# Shaping a nanobody against a Dietzia RelE/ParE toxin

A helix-borne tryptophan, set among hydrophobic and charged neighbours, marks the site studied here on a RelE/ParE family toxin from a type II toxin-antitoxin system of Dietzia. Every structure and every effect on binding described below is predicted by computation, not measured.

Target sequence: MATFRLSESARDDIASILWWSFEQFGDQARKRYEALIVAAIRDAASASDVPGLVERPELGDGVVSWHLSNSRGRSSGGRVGRPRHFLVCRFDGGVLVVGRVLHDAMDVGQHVDPAHDWD

Starting nanobody: DVQLVESGGGLVQPGGSLRLSCAASGRTSSIFATGWFRQAPGKAREFVVAIVGVFIIRDAVSLEGRFTISRDNAKNTVYLQINSLRPEDTAVYYCASIVRTSNFRSYDEDNYNYWGQGTLVTVSS

Co-folded model of the target and the binder:
């Protein structure tokens, strides 16, 4: 059982991603992408010893990322063809903190605020 | 074309618990988000908590984790569990849903398209 926390910024990111999926492709697509996000958070929280976490020192000490594509086989919600997002995370006392969920075409340095995105 | 009905309110002693229900009917597959608000006598209506799918997207920090939202998709029902009730929790509790909006942030009640009529919770000494 993995423990995790979502920052307010990560919750906003998730809501925006799910709204876009819902608006563009309907409730079933939203459900599939939601299940993938859940699987990715679970995988990242459990992944201290598996490949998939990428160190991101340019984003801060201890910051790692987990691309949602790494979790496609473990999602309960059905197939998502080409996931385009990744988690920006760090561990705080053994708890995974998800600070952001960003699109992989974004300039990550312009979208992570180290002073505010971890709360 | 979405109807929301709250239930589960009532009179309760301090320290008690209640579970409020928000049953949705009509075009429920069009619901993106569900939230709870409350309005104490003489006060503005205030945000409590909101859920999108399985994610709690906002909760009011001042409630100290005493309020928990959950969802039963098979029943089209969202629940609000209120623990360790205090007299200041006395209010009419409303559920609300977002079906369509350009701004889905849960704090802003103007983004909620459908509202129930409310259920009264009274916490008396």
């Amino acid at each position: 059982m993995a423990t995790f926390r979502l920052s307010e910024s990560a919750r906003d990111d998730i809501a925006s991603i799910l709204w876009w999926s819902f608006e563009q492709f309907g409730d079933q697509a939203r459900k599939r992408y939601e299940a993938l996000i859940v699987a990715a958070i679970r995988d990242a929280a459990s992944a201290s010893d598996v490949p998939g976490l990428v160190e991101r020192p340019e984003l801060g000490d201890g910051v790692v990322s987990w691309h949602l594509s790494n979790s496609r086989g473990r999602s309960s919600g059905g197939r998502v063809g080409r996931p385009r997002h990744f988690l920006v995370c760090r561990f705080d006392g053994g708890v995974l903190v998800v600070g952001r969920v960003l699109h992989d075409a974004m300039d990550v340095g312009q979208h992570v605020d180290p002073a505010h995105d971890w709360d | 074309d979405v109807q929301l009905v709250e239930s589960g309110g009532g009179l309760v002693q301090p320290g008690g618990s209640l579970r409020l229900s928000c049953a949705a009917s009509g075009r429920t597959s069009s619901i993106f988000a569900t939230g709870w608000f409350r309005q104490a006598p003489g006060k503005a209506r205030e945000f409590v908590v909101a859920i999108v799918g399985v994610f709690i997207i906002r909760d009011a920090v001042s409630l100290e984790g005493r309020f928990t939202i959950s969802r039963d998709n098979a029943k089209n029902t969202v629940y609000l569990q209120i623990n360790s009730l205090r007299p200041e929790d006395t209010a009419v509790y409303y559920c609300a849903s977002i079906v369509r909006t350009s701004n889905f942030r849960s704090y802003d009640e103007d983004n909620y398209n459908y509202w129930g009529q409310g259920t009264l919770v009274t916490v008396s000494s």

Numbering runs sequentially along each chain, not by an antibody scheme. All changes are in the binder, and each round is compared with the incumbent, the best design so far.

At the start, the binder's Phe32 in CDR1 and Phe104 in CDR3 both meet that tryptophan, Trp19. In CDR2, Phe55 lies among mostly aliphatic target side chains, while Arg58 and Asp59 form salt bridges with target Asp12 and Arg11, respectively.

## I56V + I57L + R100K

In CDR2, Ile56 grazes target Arg11 and Ile57 rests on Ala15, while Arg100 in CDR3 skims target Trp19. What do three conservative swaps do?

The modelled interaction gets stronger, and all three changes are kept. Val56, Leu57 and Lys100 make the same contacts as their predecessors, so the gain has no visible cause and cannot be assigned to one change.

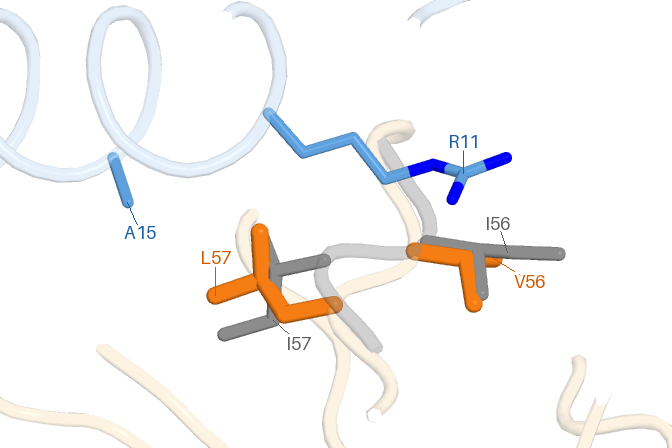
I57L and I56V near target Arg11 and Ala15, with old side chains gray, new ones orange and target residues blue. These views use one predicted model apiece and draw its polar contacts as dashes; only those that persist from model to model count as bonds in the text.

## F55L + L57I + T101I

Binder Phe55 nestles among target Leu6, Ile14, Leu18, Glu34, Ile37, Val38 and Ile41. Leu57 meets target Ala15, and Thr101 in CDR3 lies against target Trp19. Can leucine and two isoleucines take their places?

The variant scores far below the incumbent and is dropped. It cannot be placed reliably on the target. Since the starting design accommodates Ile57, the likelier causes are the lost ring at 55 or the added bulk at 101.

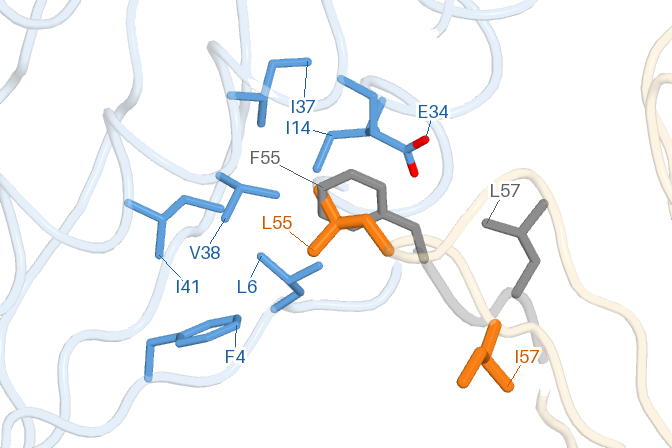
F55L and L57I, with target residues including Leu6, Ile14, Glu34 and Val38.

## S30D + V54P + F104D

Ser30 in CDR1 brushes target Phe22. Val54 in CDR2 touches target Glu34 and hydrogen-bonds to it through the backbone, while Phe104 covers target Ala15 and Trp19. How do two aspartates and a proline fare?

Computed binding goes down sharply, and the incumbent stays. No dependable binding geometry emerges. Proline has no backbone NH to donate, and aspartate at 104 would bring charge to a nonpolar patch. Either could hurt, as could Asp30.

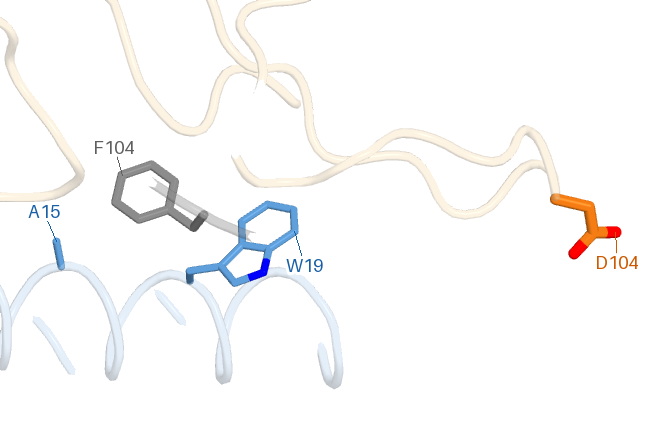
F104D beside target Ala15 and Trp19, with the variant laid onto the earlier design's pose.

## I98V

Ile98 in CDR3 makes no lasting contact with the target. Does trimming it by one carbon matter?

The change is predicted to be helpful and is carried forward. Val98 has no steady target contact either. It may alter how the loop settles, but the contacts do not explain the result.

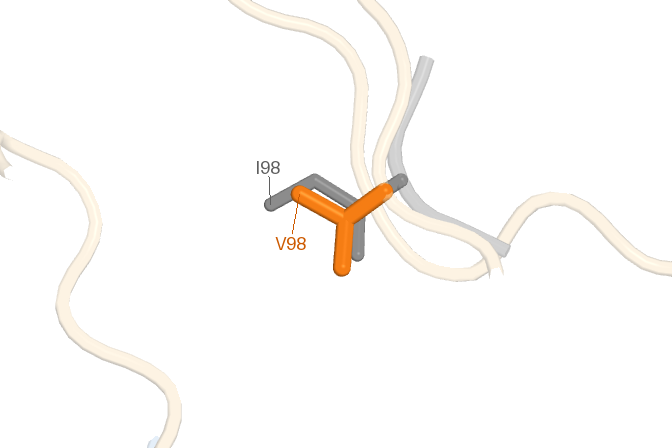
I98V, with no target residue near enough to draw.

## F104W

The binder's Phe104 sits against target Ala15 and Trp19. What happens with a larger aromatic ring?

The variant is a poorer predicted binder, so Phe104 remains. Trp104 meets the same target residues. Its extra bulk finds no new partner and may fit this surface less comfortably.

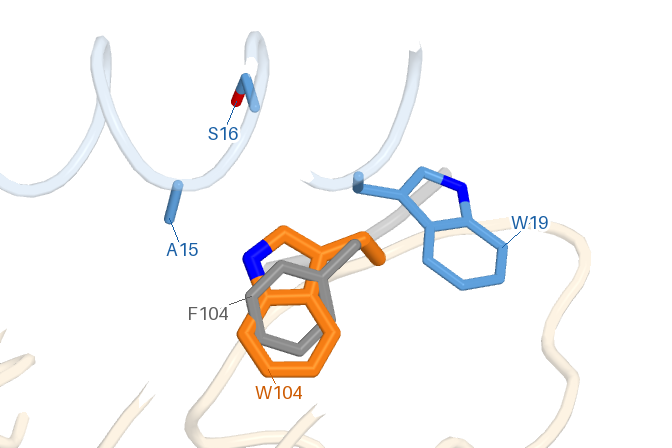
F104W with target Ala15, Ser16 and Trp19.

## F55V

In the incumbent, Phe55 contacts target Leu6, Ile14, Leu18, Glu34, Ile37 and Val38. Can a small, branched hydrophobic residue do the job?

The modelled interaction gets much weaker, and the change is discarded. Val55 rests only on target Arg11 and Ile14. It appears too short to reach across the hydrophobic pocket that the phenyl ring occupies.

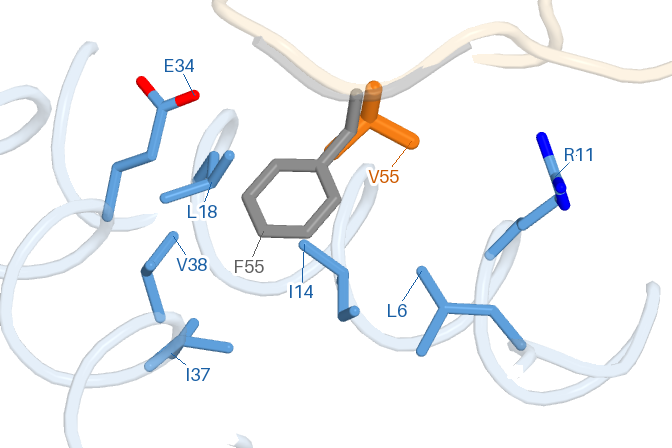
F55V with target residues including Arg11, Ile14, Leu18 and Val38.

## F55Y

Binder Phe55 fills that same pocket, lined by target residues such as Leu6, Ile14 and Val38. What if the ring stays and gains a hydroxyl?

Tyrosine is predicted to be very harmful, so Phe55 is retained. The variant has no trustworthy placement. A plausible reading is that the pocket offers the hydroxyl neither room nor a well-placed hydrogen-bond partner. Together with valine, this suggests that both size and nonpolar character matter.

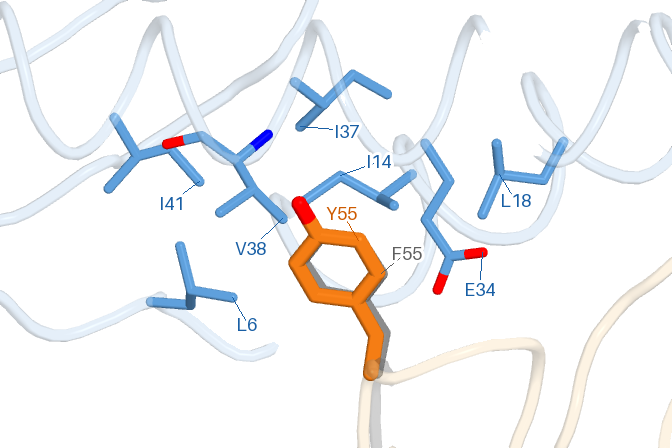
F55Y with target residues including Leu6, Ile14, Leu18 and Ile41.

## F32L

Phe32 in CDR1 leans on target Leu18, Trp19 and Phe22. Is leucine an adequate substitute?

This is a far poorer predicted binder, and Phe32 stays. The variant's position on the target is uncertain. Leucine is still hydrophobic, so the loss probably reflects a need for a broad, flat ring against this aromatic patch.

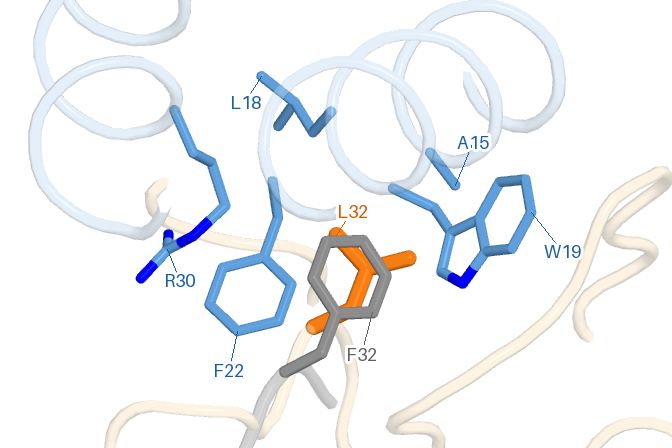
F32L with target residues including Leu18, Trp19 and Phe22.

## R58K + T101D + S102V

Binder Arg58 now only skims target Glu8. In CDR3, Thr101 presses on target Trp19, and Ser102 grazes it. What follows from lysine, aspartate and valine at these positions?

Computed binding falls steeply, and none of the changes is kept. No reliable complex is predicted. A carboxylate against the Trp19 ring is a reasonable suspect, although T101D is not tested alone.

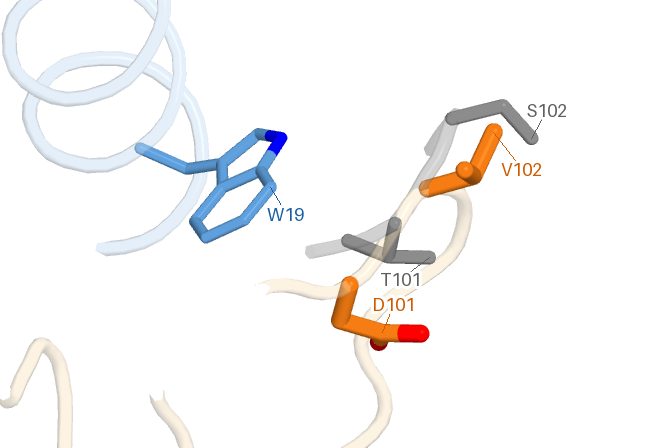
T101D and S102V beside target Trp19.

## S106A

Ser106 in CDR3 has no persistent partner on the target. What does removing its hydroxyl do?

The variant scores above the incumbent and replaces it. Ala106 likewise makes no steady contact. Elsewhere, binder Arg58 comes close to the like-charged target Arg11, and Phe55 loses contact with target Ile37. Neither shift looks favorable, so the gain remains unexplained.

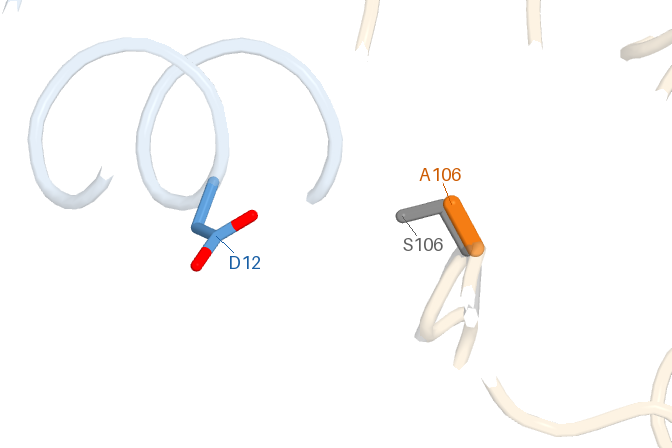
S106A with target Asp12.

## N103S

Asn103, next to Phe104 in CDR3, does not consistently touch the target. Does a smaller polar residue make a difference?

Computed binding is about level, and the incumbent stands. Ser103 brushes target Trp19, apparently too lightly to matter.

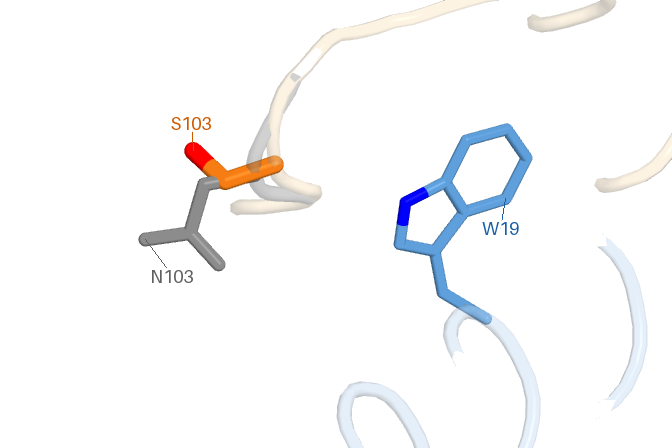
N103S near target Trp19.

## N111I

Farther along CDR3, Asn111 also lacks a steady target contact. How does a hydrophobic replacement fare?

It is predicted to be harmless but brings no gain and is not adopted. Ile111 finds no lasting partner, which probably accounts for the indifference.

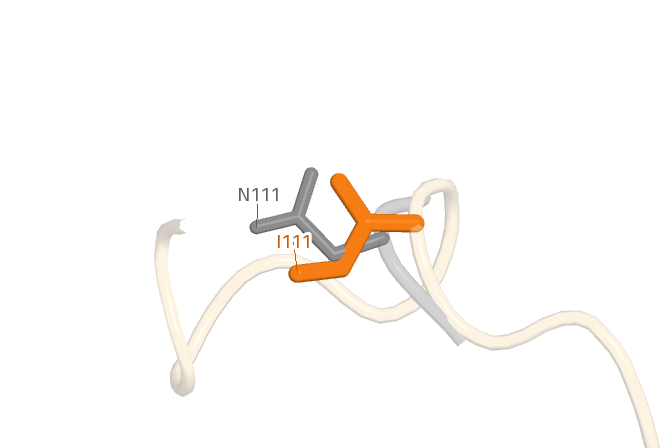
N111I, with no target residue within drawing range.

## I31L + G53V + L57F

Ile31 in CDR1 lightly touches target Phe22. In CDR2, Gly53 skims target Arg30 and Glu34, while Leu57 lies against target Arg11 and Ala15. What comes of reshaping one side chain and enlarging two?

The modelled interaction becomes far weaker, leaving the incumbent in place. There is no convincing bound arrangement to inspect. Valine may crowd the target or restrict a turn that glycine permits, and Phe57 may be too bulky, but the effects cannot be separated.

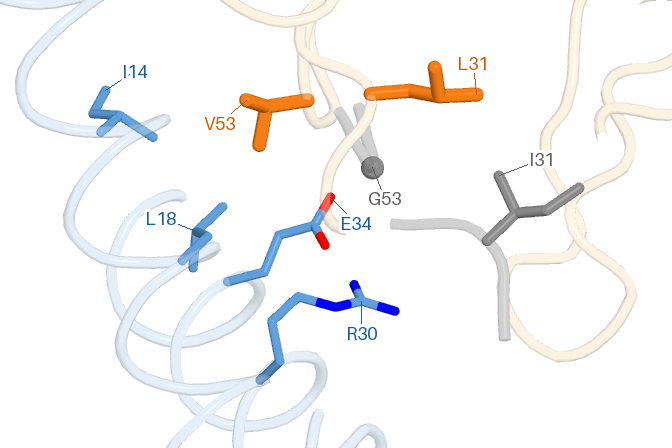
G53V and I31L with target Ile14, Leu18, Arg30 and Glu34.

## D59N

Asp59 in CDR2, originally paired with target Arg11, has no steady contact in the incumbent. Does neutralizing it matter?

The variant scores about the same, so Asp59 stays. Asn59 is also unpartnered, although binder Val54 regains its backbone hydrogen bond to target Glu34. The charge at 59 seems dispensable in this design.

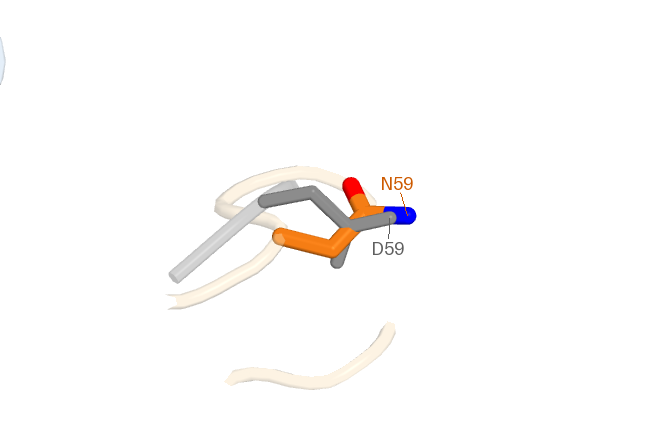
D59N, with no target residue close enough to show.

## R58Y

Arg58 in CDR2 sits near target Arg11, positive beside positive. What does an uncharged aromatic residue do here?

Computed binding goes down, and Arg58 is retained. Tyr58 only grazes Arg11, while the binder recovers the Val54 hydrogen bond to Glu34 and the Phe55 contact with Ile37. These contacts do not explain the loss. Arginine may offer a looser attraction to target Glu8 and Asp12, its partners in earlier designs.

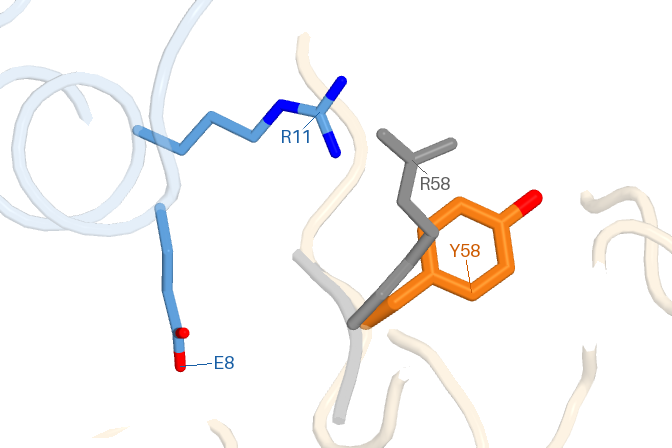
R58Y with target Glu8 and Arg11.

## I56V + I57L + I98V + R100K + S106A

The best design overall carries these five changes. It is a far better predicted binder than the start, and its interface is modelled with confidence.

Final sequence: DVQLVESGGGLVQPGGSLRLSCAASGRTSSIFATGWFRQAPGKAREFVVAIVGVFVLRDAVSLEGRFTISRDNAKNTVYLQINSLRPEDTAVYYCASVVKTSNFRAYDEDNYNYWGQGTLVTVSS

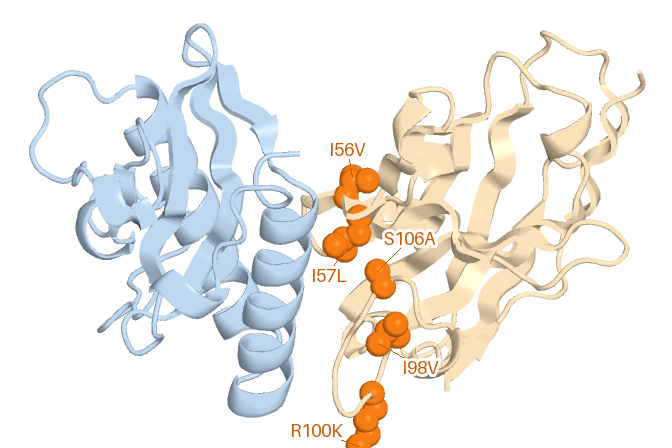
The whole final complex, with the target pale blue, the binder pale orange and side chains that differ from the start as orange spheres.

## What this target wants

The predictions favor phenylalanine at three binder positions. Phe55 fills the pocket formed by target Leu6, Ile14, Leu18, Glu34 and Val38, where neither valine nor tyrosine substitutes. Phe32 covers target Leu18, Trp19 and Phe22 and is strongly preferred to leucine. Phe104 suits target Ala15 and Trp19 better than tryptophan does.

Smaller binder side chains complete the interface: Val52 on target Leu18, Val54 on Glu34, Leu57 on Arg11 and Ala15, and Thr101 on Trp19. Arginine is favored over tyrosine at 58. The predicted gains come from conservative changes around this core, including the smaller Val98 and Ala106 in CDR3.

Above all, the predictions argue against resizing the three rings or adding polarity at 55. More tentatively, because the evidence comes from combined changes, they disfavor acidic residues against Trp19, proline at 54 and extra bulk at 53 or 57.